User: The target is a carrier domain-containing protein from an unclassified Mycobacterium, and the binder is an antibody Fv. What is the site like?

Target, possibly one domain of the protein: MDDTSAFVRDTIASYLKIPVTHVTPEKNLDELGMDSLGALEMILTCEEKYGFSLNLDSEEVEIITVADAIGYVSKRVMAATDTA

Starting Fv: VH: QVQLTESGPGLVAPSQSLSITCTVSGFSLDNFSVHWVRQPPGKGLEWLVVIYFYDEEKYNSALKSRLSISKDNSKSQVFLKMNSLQTDDTAMYYCARSRAMDYWGQGTTLTVSS VL: DIELTQSPATLSVTPGDSVSLSCRASQSVRSNLHWYQQKSHESPRLLIKYANKLESGIPSRFSGSGSGTDFTLSINSVETEDFGMYFCQQSEETPFTFGGGTKLEIK

Predicted complex (target, then binder):
């Protein structure tokens, strides 16, 4: 299992104060109660864990669902690992 | 400004394969998903496939055996391939951005005819 | 597959009338329901996303409501430029199906 997926789900669940079992890939982040501040906190938490910038100053990104959030972080973690 | 443009062969014989290209500008394929949708003449819209910005693909199960999608981020292009074309595949083919499909290309017509 | 049923199939109105178009899903799509306008020989244009969120650049006379299985697109004071086809689409589960459409036409 990809540790990145578990970490992103745990981070979202912790921020929202809900069980991680409710943070499933198909769920819309805003329907779970996630807002733009929560999305920023998720990104910053992931940056701290992985030790590099996850592109906070980038262009608009389509992050609607939990799966999108996982995909966003996972892709950037893989890209950083390939250059390390 | 966001733009999508489809290009394809126009006319194809039955049993052949289709390759259609969606060229995008004003956004990155690393940040947005792209969908393919078709519309037979005078009829409604049929969703075909998506490629997510994180490279996962989802297909219309009725067509999955004949469809493939891929992209080349360096060229800002998304590719649709469809095998074993039949006359009822005749339609306008659109690419569209995002889950809510906020931007559409102008479409490209495919005619499948002997 | 989630079936979307739009009604009425055709709606004939005079400019200035207010109208409501219905979209009903065969199972819950939560709020993952979007509305598009398509004029003759044009690509679809997004009007409303996620049931009730007006897309940037769309006139405020358009609004959406509903959740679960029953959704409504409302147009206050229809203008001549509003005539055409209207489609709903769900993004809850694949295939991301469209409704059959409602034609809005001049009476």
């Amino acid at each position: 299992m990809d540790d990145t997926s578990a970490f992103v789900r745990d981070t979202i669940a912790s921020y929202l104060k809900i069980p991680v079992t409710h943070v499933t890939p198909e769920k819309n982040l805003d329907e779970l109660g996630m807002d733009s501040l929560g999305a920023l906190e998720m990104i910053l938490t992931c940056e701290e864990k992985y030790g590099f910038s996850l592109n906070l100053d980038s262009e608009e990104v389509e992050i609607i669902t939990v799966a999108d959030a996982i995909g966003y972080v996972s892709k950037r973690v893989m890209a950083a690992t390939d250059t390390a | 400004q966001v733009q999508l443009t489809e290009s394809g062969p126009g006319l194809v014989a039955p049993s052949q394969s289709l390759s259609i290209t969606c060229t995008v500008s004003g956004f990155s394929l690393d940040n947005f998903s792209v969908h393919w949708v078709r519309q037979p003449p005078g009829k409604g819209l049929e969703w075909l496939v998506v490629i997510y910005f994180y490279d996962e693909e989802k297909y219309n199960s009725a067509l999955k055996s004949r469809l493939s999608i891929s992209k080349d981020n360096s060229k800002s292009q998304v590719f649709l391939k469809m095998n074993s074309l039949q006359t009822d595949d005749t339609a306008m083919y659109y690419c569209a951005r995002s889950r809510a499909m906020d931007y559409w290309g102008q479409g490209t017509t495919l005619t499948v005819s002997s | 597959d989630i079936e979307l049923t739009q009604s009425p199939a055709t709606l004939s109105v005079t400019p200035g009338d207010s109208v409501s178009l219905s979209c009903r899903a065969s199972q819950s799509v939560r709020s993952n329901l979007h509305w598009y306008q398509q004029k003759s020989h044009e690509s679809p244009r997004l009007l409303i996303k996620y049931a009730n969120k007006l897309e940037s650049g769309i006139p405020s006379r358009f609004s959406g409501s509903g959740s679960g299985t029953d959704f409504t697109l409302s147009i206050n004071s229809v203008e001549t430029e509003d005539f055409g086809m209207y489609f709903c689409q769900q993004s809850e589960e694949t295939p991301f199906t469209f409704g059959g459409g409602t034609k809005l036409e001049i009476k």

Model: It is a largely acidic surface. A loop runs from E59 to T65, with hydrophobic V61 and I64 among its glutamates. Beside it, a helix presents A67, D68, G71, Y72 and the basic K75, and another patch spans E26 to E31. VH faces the loop and helix, while VL reaches I64 and that patch.

Binder residues are marked VH or VL, the rest are the target's, and numbering is sequential along each chain. All structures and effects on binding are computed, not measured.

User: What happens with VH Y54L and D55Y?

Model: Predicted affinity is much lower, so the starting design remains the parent. In CDR-H2, VH Y54 lies against A67, D68 and G71 and hydrogen-bonds to D68, while VH D55 forms a salt bridge with K75. Leucine lacks the hydroxyl and tyrosine the charge. Either loss could matter, but the variant has no reliable pose to inspect.

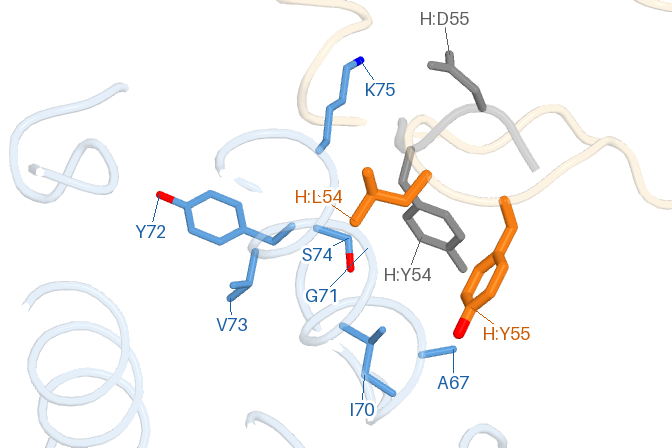
VH Y54L and D55Y on the parent's pose near G71 and K75, with old side chains gray, new ones orange and target residues blue. Each close-up shows one of several predicted models, with close polar atoms joined by dashes; the text follows the consensus of the predictions, so the two can differ.

User: And VH D55S with S98R?

Model: This variant is predicted to bind far worse. Serine gives up the salt bridge to K75. In CDR-H3, VH S98 only grazes E62, and arginine might seem suited to that acidic neighbor, but no dependable placement emerges to show whether it fits.

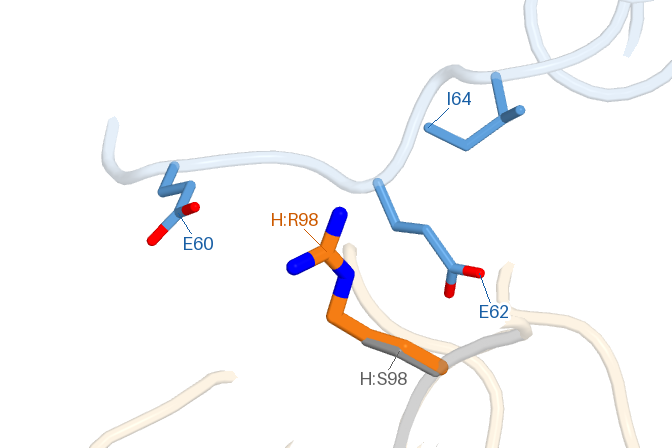
VH S98R overlaid on the parent's pose beside E60, E62 and I64.

User: What about VH D30E and F53I?

Model: The modelled interaction gets weaker, and the Fv docks differently. In the parent, VH D30 of CDR-H1 pairs with K75, and VH F53 rests on D68 and Y72. Now VH E30 merely brushes K27, while VH I53 packs against E31 and L32, with a backbone hydrogen bond to E31. The original residues may help hold VH on the helix.

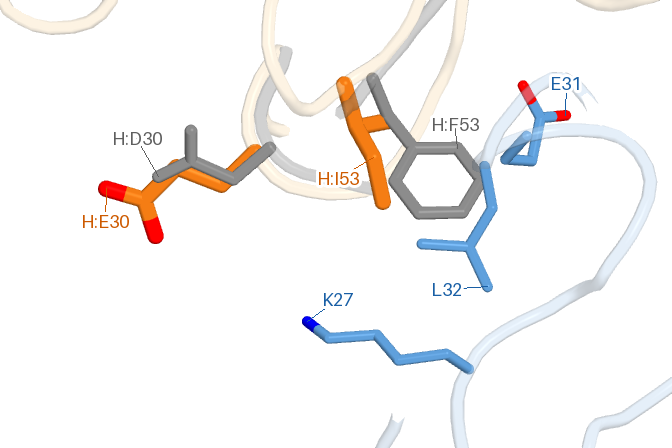
VH F53I and D30E near K27, E31 and L32, with the parent laid onto the new pose.

User: How do VH S98K and R99Y fare?

Model: Predicted affinity is higher, and this variant becomes the parent. VH K98 packs against E62, which serine hardly reached. VH Y99 gives up arginine's salt bridges to E62 and D68 but keeps the backbone hydrogen bond to E62, lies against E62, I64 and D68, and hydrogen-bonds to D68.

Elsewhere, VH N31 loses its bond to R76 and VH F32 its contact with V61. Plausibly tyrosine adds packing while lysine keeps a positive charge near the acidic loop, though their contributions cannot be separated.

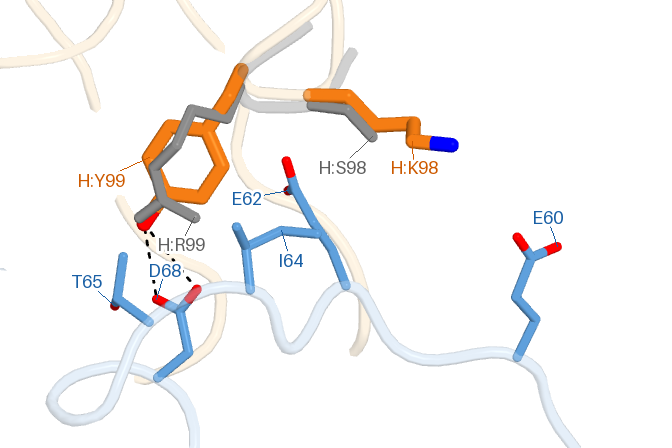
VH R99Y and S98K beside E60, E62, I64 and D68.

User: What do VH F53Y and Y54E do?

Model: The predicted effect is strongly negative, with no trustworthy pose. VH F53 sits against V61, D68 and Y72, where an added hydroxyl may lack room. Glutamate replaces the VH Y54 ring lying over G71 and would bring negative charge near D68.

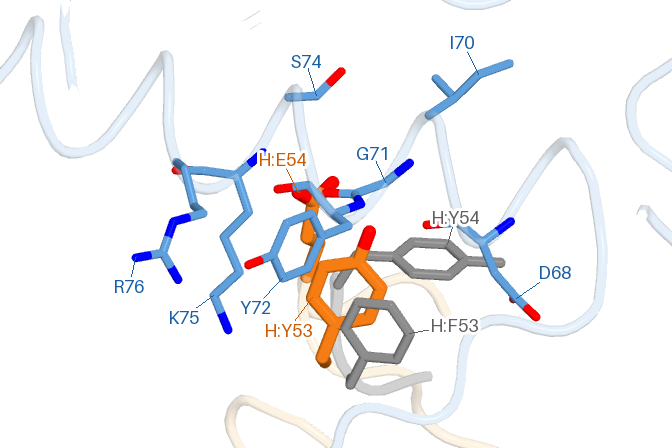
VH F53Y and Y54E on the parent's pose near D68, G71 and Y72.

User: How about VH F32Y with VL R30Y?

Model: That makes a much poorer predicted binder. VH F32 packs against E60 and E62, and VL R30, in CDR-L1, bonds to the E26 backbone and pairs with E31. Tyrosine cannot supply that salt bridge, but with the docking unresolved, either substitution could be responsible.

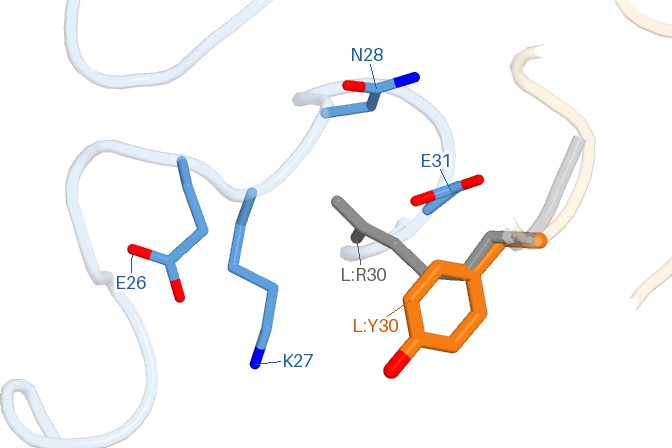
VL R30Y on the parent's pose near E26, N28 and E31.

User: What follows from VH Y99F and VL K53Y?

Model: The modelled interaction gets far weaker, and no clear binding mode remains. Phenylalanine keeps the VH Y99 ring but lacks the hydroxyl for bonding to D68. In CDR-L2, tyrosine removes the charge that pairs VL K53 with target D30. Both substitutions thus take away a partner for an aspartate.

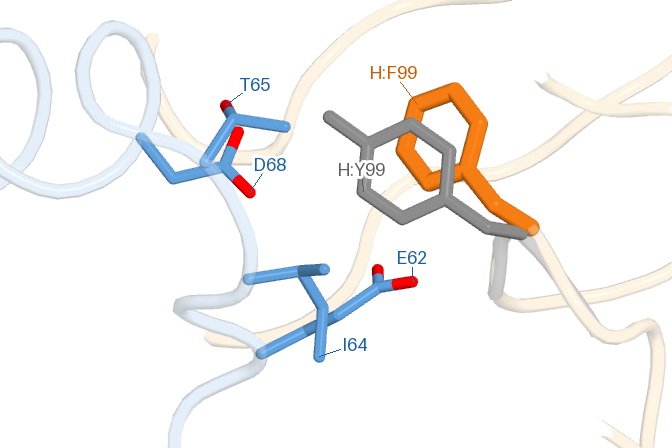
VH Y99F on the parent's pose among E62, I64 and D68.

User: And VH Y99W with VL N32F?

Model: Predicted affinity falls sharply. Tryptophan is bulkier than the tyrosine fitted against E62, I64 and D68, and phenylalanine cannot reproduce the hydrogen bond from VL N32 to N28. Crowding or lost polar contacts could explain it, though the pose is too uncertain to tell.

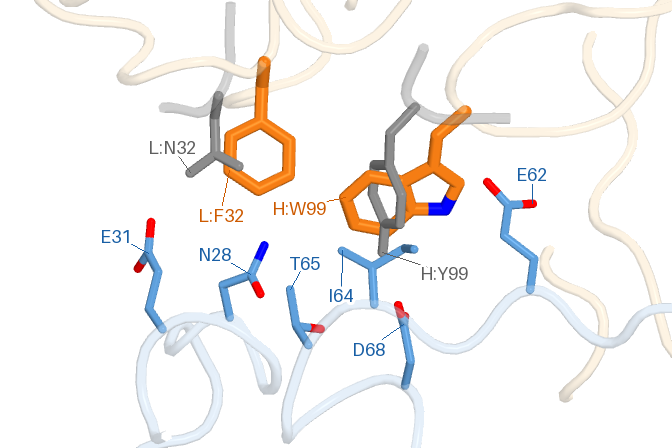
VH Y99W and VL N32F with N28, E62, I64 and D68.

User: What happens with VH F53E and D55E?

Model: The variant is predicted to bind much worse and has no settled pose. VH E53 would put a carboxylate where a ring meets V61, Y72 and acidic D68, a likely mismatch. VH E55 keeps its charge, but the longer side chain may not meet K75 as aspartate does.

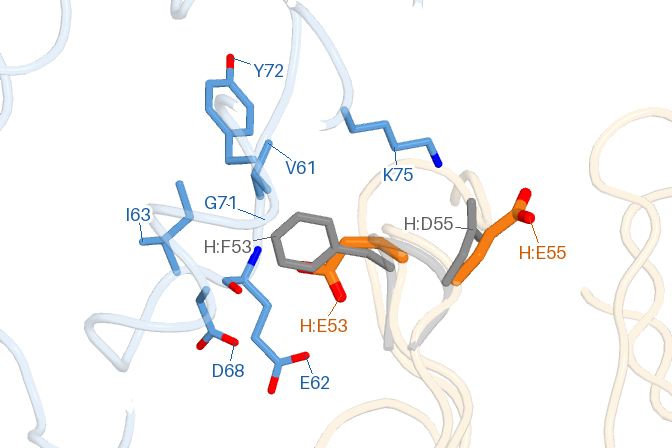
VH F53E and D55E on the parent's pose near V61, D68, Y72 and K75.

User: How do VH Y99N and VL S31N compare with the parent?

Model: They give a far poorer predicted binder, without a credible docking. Asparagine can hydrogen-bond but is probably too short to span I64 and D68 as VH Y99 does. VL S31 scarcely contacts E31, so the old contacts say little about replacing it.

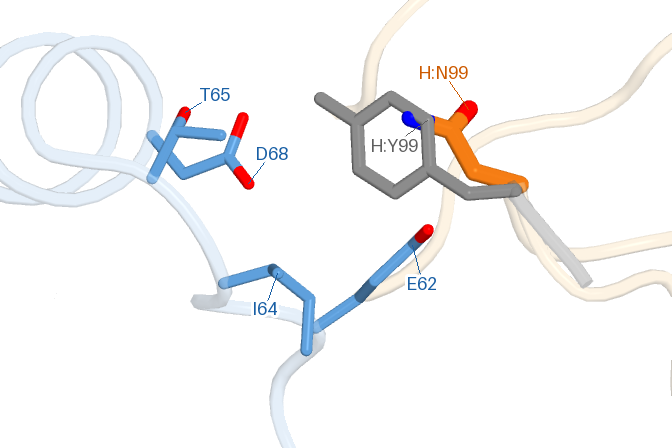
VH Y99N beside E62, I64, T65 and D68.

User: What about VH Y54T and VL R30K?

Model: The predicted effect is large and negative. Threonine has much less surface than VH Y54 to lay across A67, D68 and G71. Lysine retains the charge of VL R30 but may not engage both E26 and E31. No reliable pose is available to check either idea.

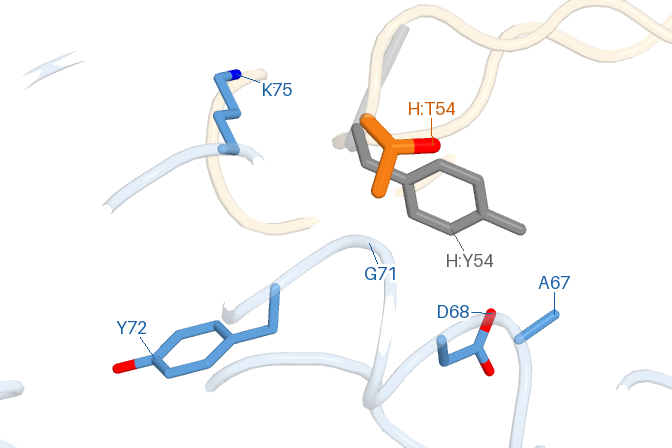
VH Y54T on the parent's pose against A67, D68 and G71.

User: And VH D30S with F53W?

Model: Predicted affinity is far lower, and the placement is uncertain. Serine removes the charge with which VH D30 pairs with K75. Tryptophan stays aromatic, but may be too large for the space VH F53 occupies by V61, D68 and Y72.

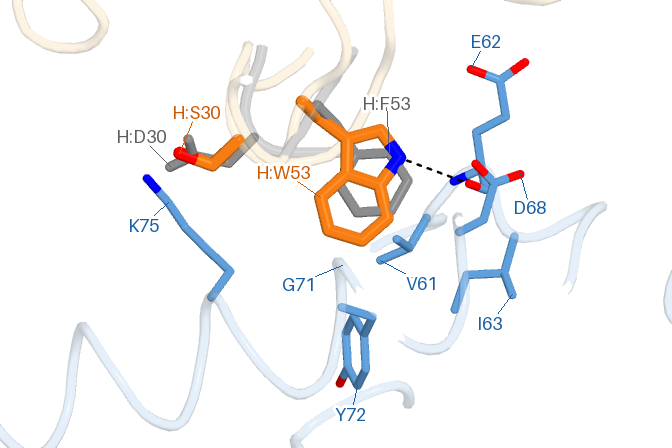
VH F53W and D30S near V61, D68, Y72 and K75.

User: What comes of VH F53Y and D55Q?

Model: The modelled interaction weakens greatly, leaving no convincing pose. Neutral glutamine cannot keep the salt bridge to K75, and tyrosine adds a hydroxyl to the ring beside V61 and Y72. VH F53Y has now appeared in two unfavorable pairs, which makes it suspect without isolating it.

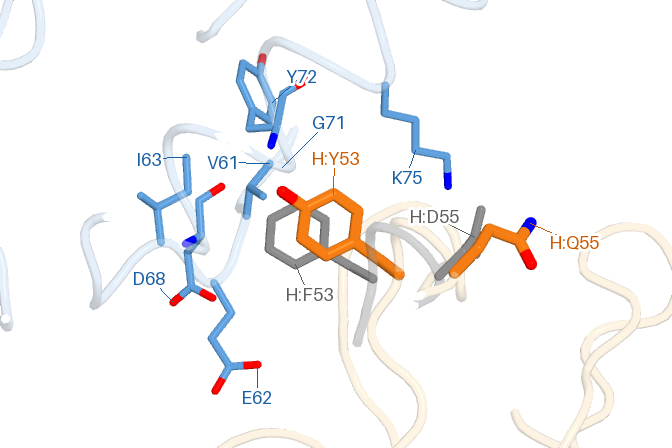
VH F53Y and D55Q on the parent's pose near V61, Y72 and K75.

User: How do VH N31W and K98A fare?

Model: The variant is predicted to bind far worse. VH W31 keeps hydrogen bonds to E59 and the E62 backbone and reaches Y72, K75 and R76, but loses asparagine's bond to the E60 backbone. VH A98 hardly meets E62.

VH D30 and F32 gain contacts, yet VH F53 leaves V61, VH Y99 leaves I64, and the salt bridge from VH D55 to K75 breaks. The new packing seems to come at the expense of established contacts.

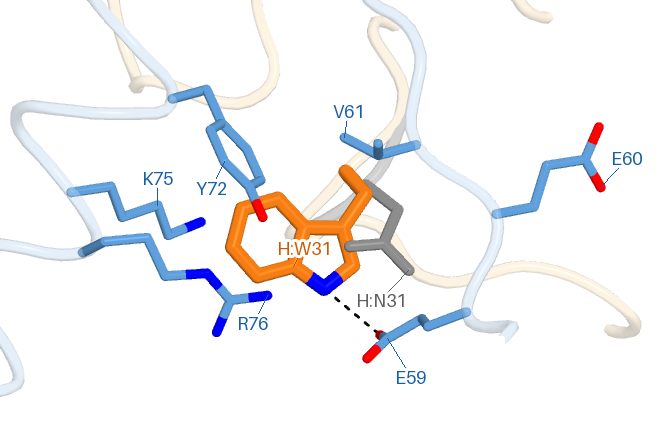
VH N31W among E59, V61, Y72, K75 and R76.

User: What about VH K98G with Y99R?

Model: Predicted affinity drops steeply. VH R99 forms a salt bridge with D68 and packs against E62, I64 and T65, so it still has partners. Glycine, however, gives up nearly all of lysine's contact with E62, and VH F53 loses V61. The restored salt bridge apparently cannot offset losing both lysine and tyrosine.

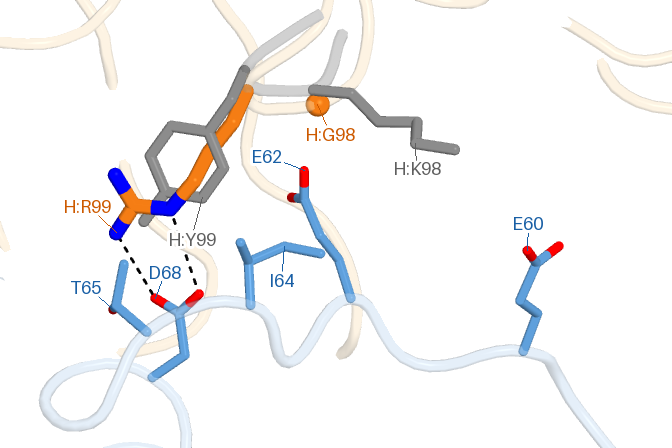
VH Y99R and K98G near E60, E62, I64 and D68.

User: What do VH S33N and VL E92R do?

Model: The modelled interaction gets stronger, making this the new parent. VH N33 hydrogen-bonds to E62 through backbone and side chain, as serine did. In CDR-L3, VL E92 had no steady partner, whereas arginine forms a salt bridge with E31. Meanwhile VL R30 loses its bond to E26, and VL K53 its pairing with target D30. Reversing a charge beside an acidic patch is a plausible explanation, though asparagine may contribute.

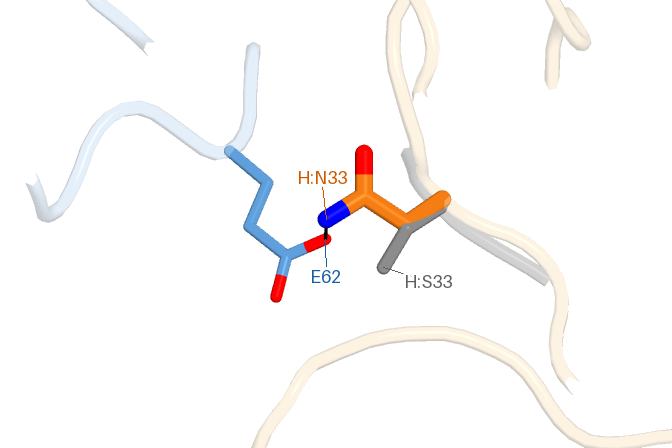
VH S33N beside E62.

User: And VL R30S with Y50F?

Model: This is a better predicted binder and takes over as parent. VL R30 only skims E31 by this stage, as does serine, perhaps because VL R92 now serves that glutamate. In CDR-L2, VL F50 packs against I64 just as tyrosine did. Dropping a hydroxyl beside a hydrophobic residue may help, but the contacts do not explain the gain.

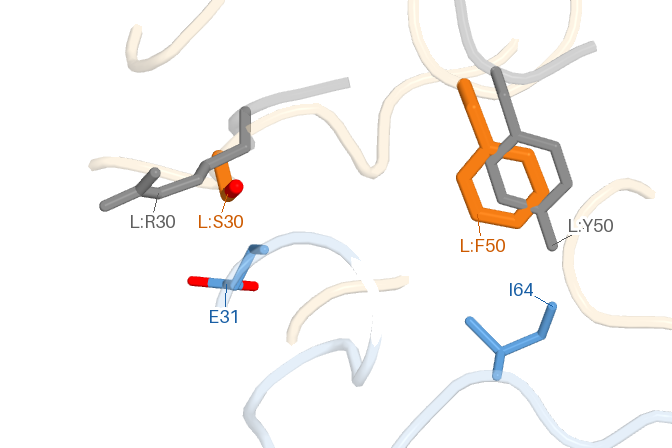
VL Y50F and R30S with I64 and E31.

User: What happens with VH F32Y and Y99H?

Model: The predicted effect is strongly negative, so the parent stays. VH Y32 gains hydrogen bonds to E60 but stops packing against E62, and VH K98 loses a salt bridge to E60. VH H99 keeps E62 and I64 but no longer reaches D68. VL S30 gains a bond to E31, yet the new bonds seem not to repay these losses.

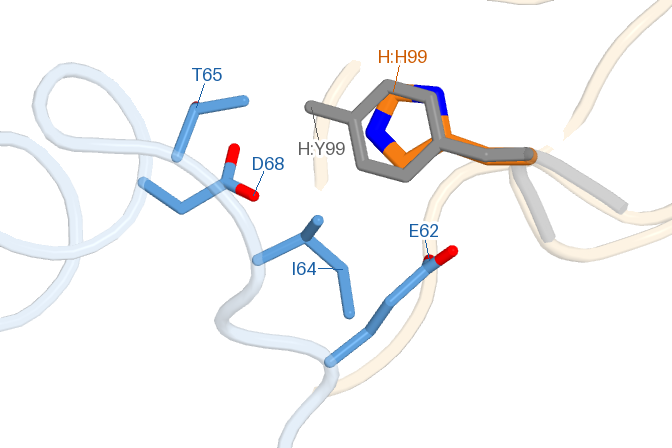
VH Y99H beside E62, I64, T65 and D68.

User: Which design is best overall?

Model: The one carrying VH S33N, S98K and R99Y with VL R30S, Y50F and E92R. It is predicted to bind far better than the starting Fv, with a confidently modelled interface.

Its sequence: VH: QVQLTESGPGLVAPSQSLSITCTVSGFSLDNFNVHWVRQPPGKGLEWLVVIYFYDEEKYNSALKSRLSISKDNSKSQVFLKMNSLQTDDTAMYYCARKYAMDYWGQGTTLTVSS VL: DIELTQSPATLSVTPGDSVSLSCRASQSVSSNLHWYQQKSHESPRLLIKFANKLESGIPSRFSGSGSGTDFTLSINSVETEDFGMYFCQQSRETPFTFGGGTKLEIK

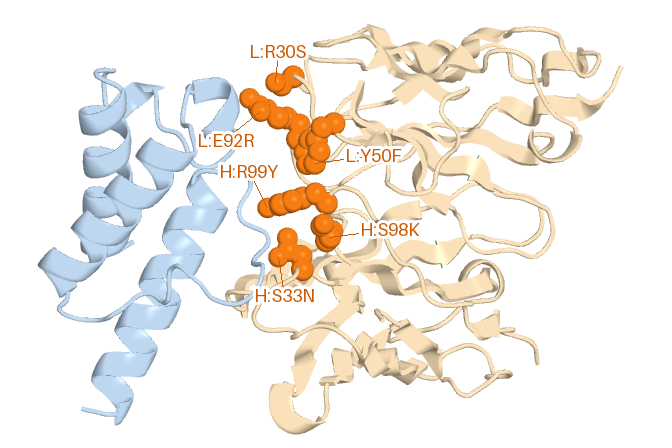
The final complex, with the target pale blue, the binder pale orange and side chains that differ from the start as orange spheres.

User: What does this target want from a binder?

Model: Along the acidic loop, the predictions favor hydrogen bonding from VH N31 and N33, a ring at VH F32, and a positive VH K98 by E60 and E62. At VH 99 they favor tyrosine, which combines packing on I64 with a bond to D68. On the helix, they favor the rings of VH F53 and Y54, with VH D30 and D55 pairing with K75. VL contributes a hydrophobic F50 against I64, a polar N32 for N28 and a positive R92 for E31, alongside which a small VL S30 suffices.

They disfavor removing the aspartates near K75, placing acids near D68, shrinking VH K98 or Y54, enlarging VH N31, F32 or F53, and replacing VH Y99, even with another ring. Because every substitution comes in a pair, these preferences for individual positions remain inferences.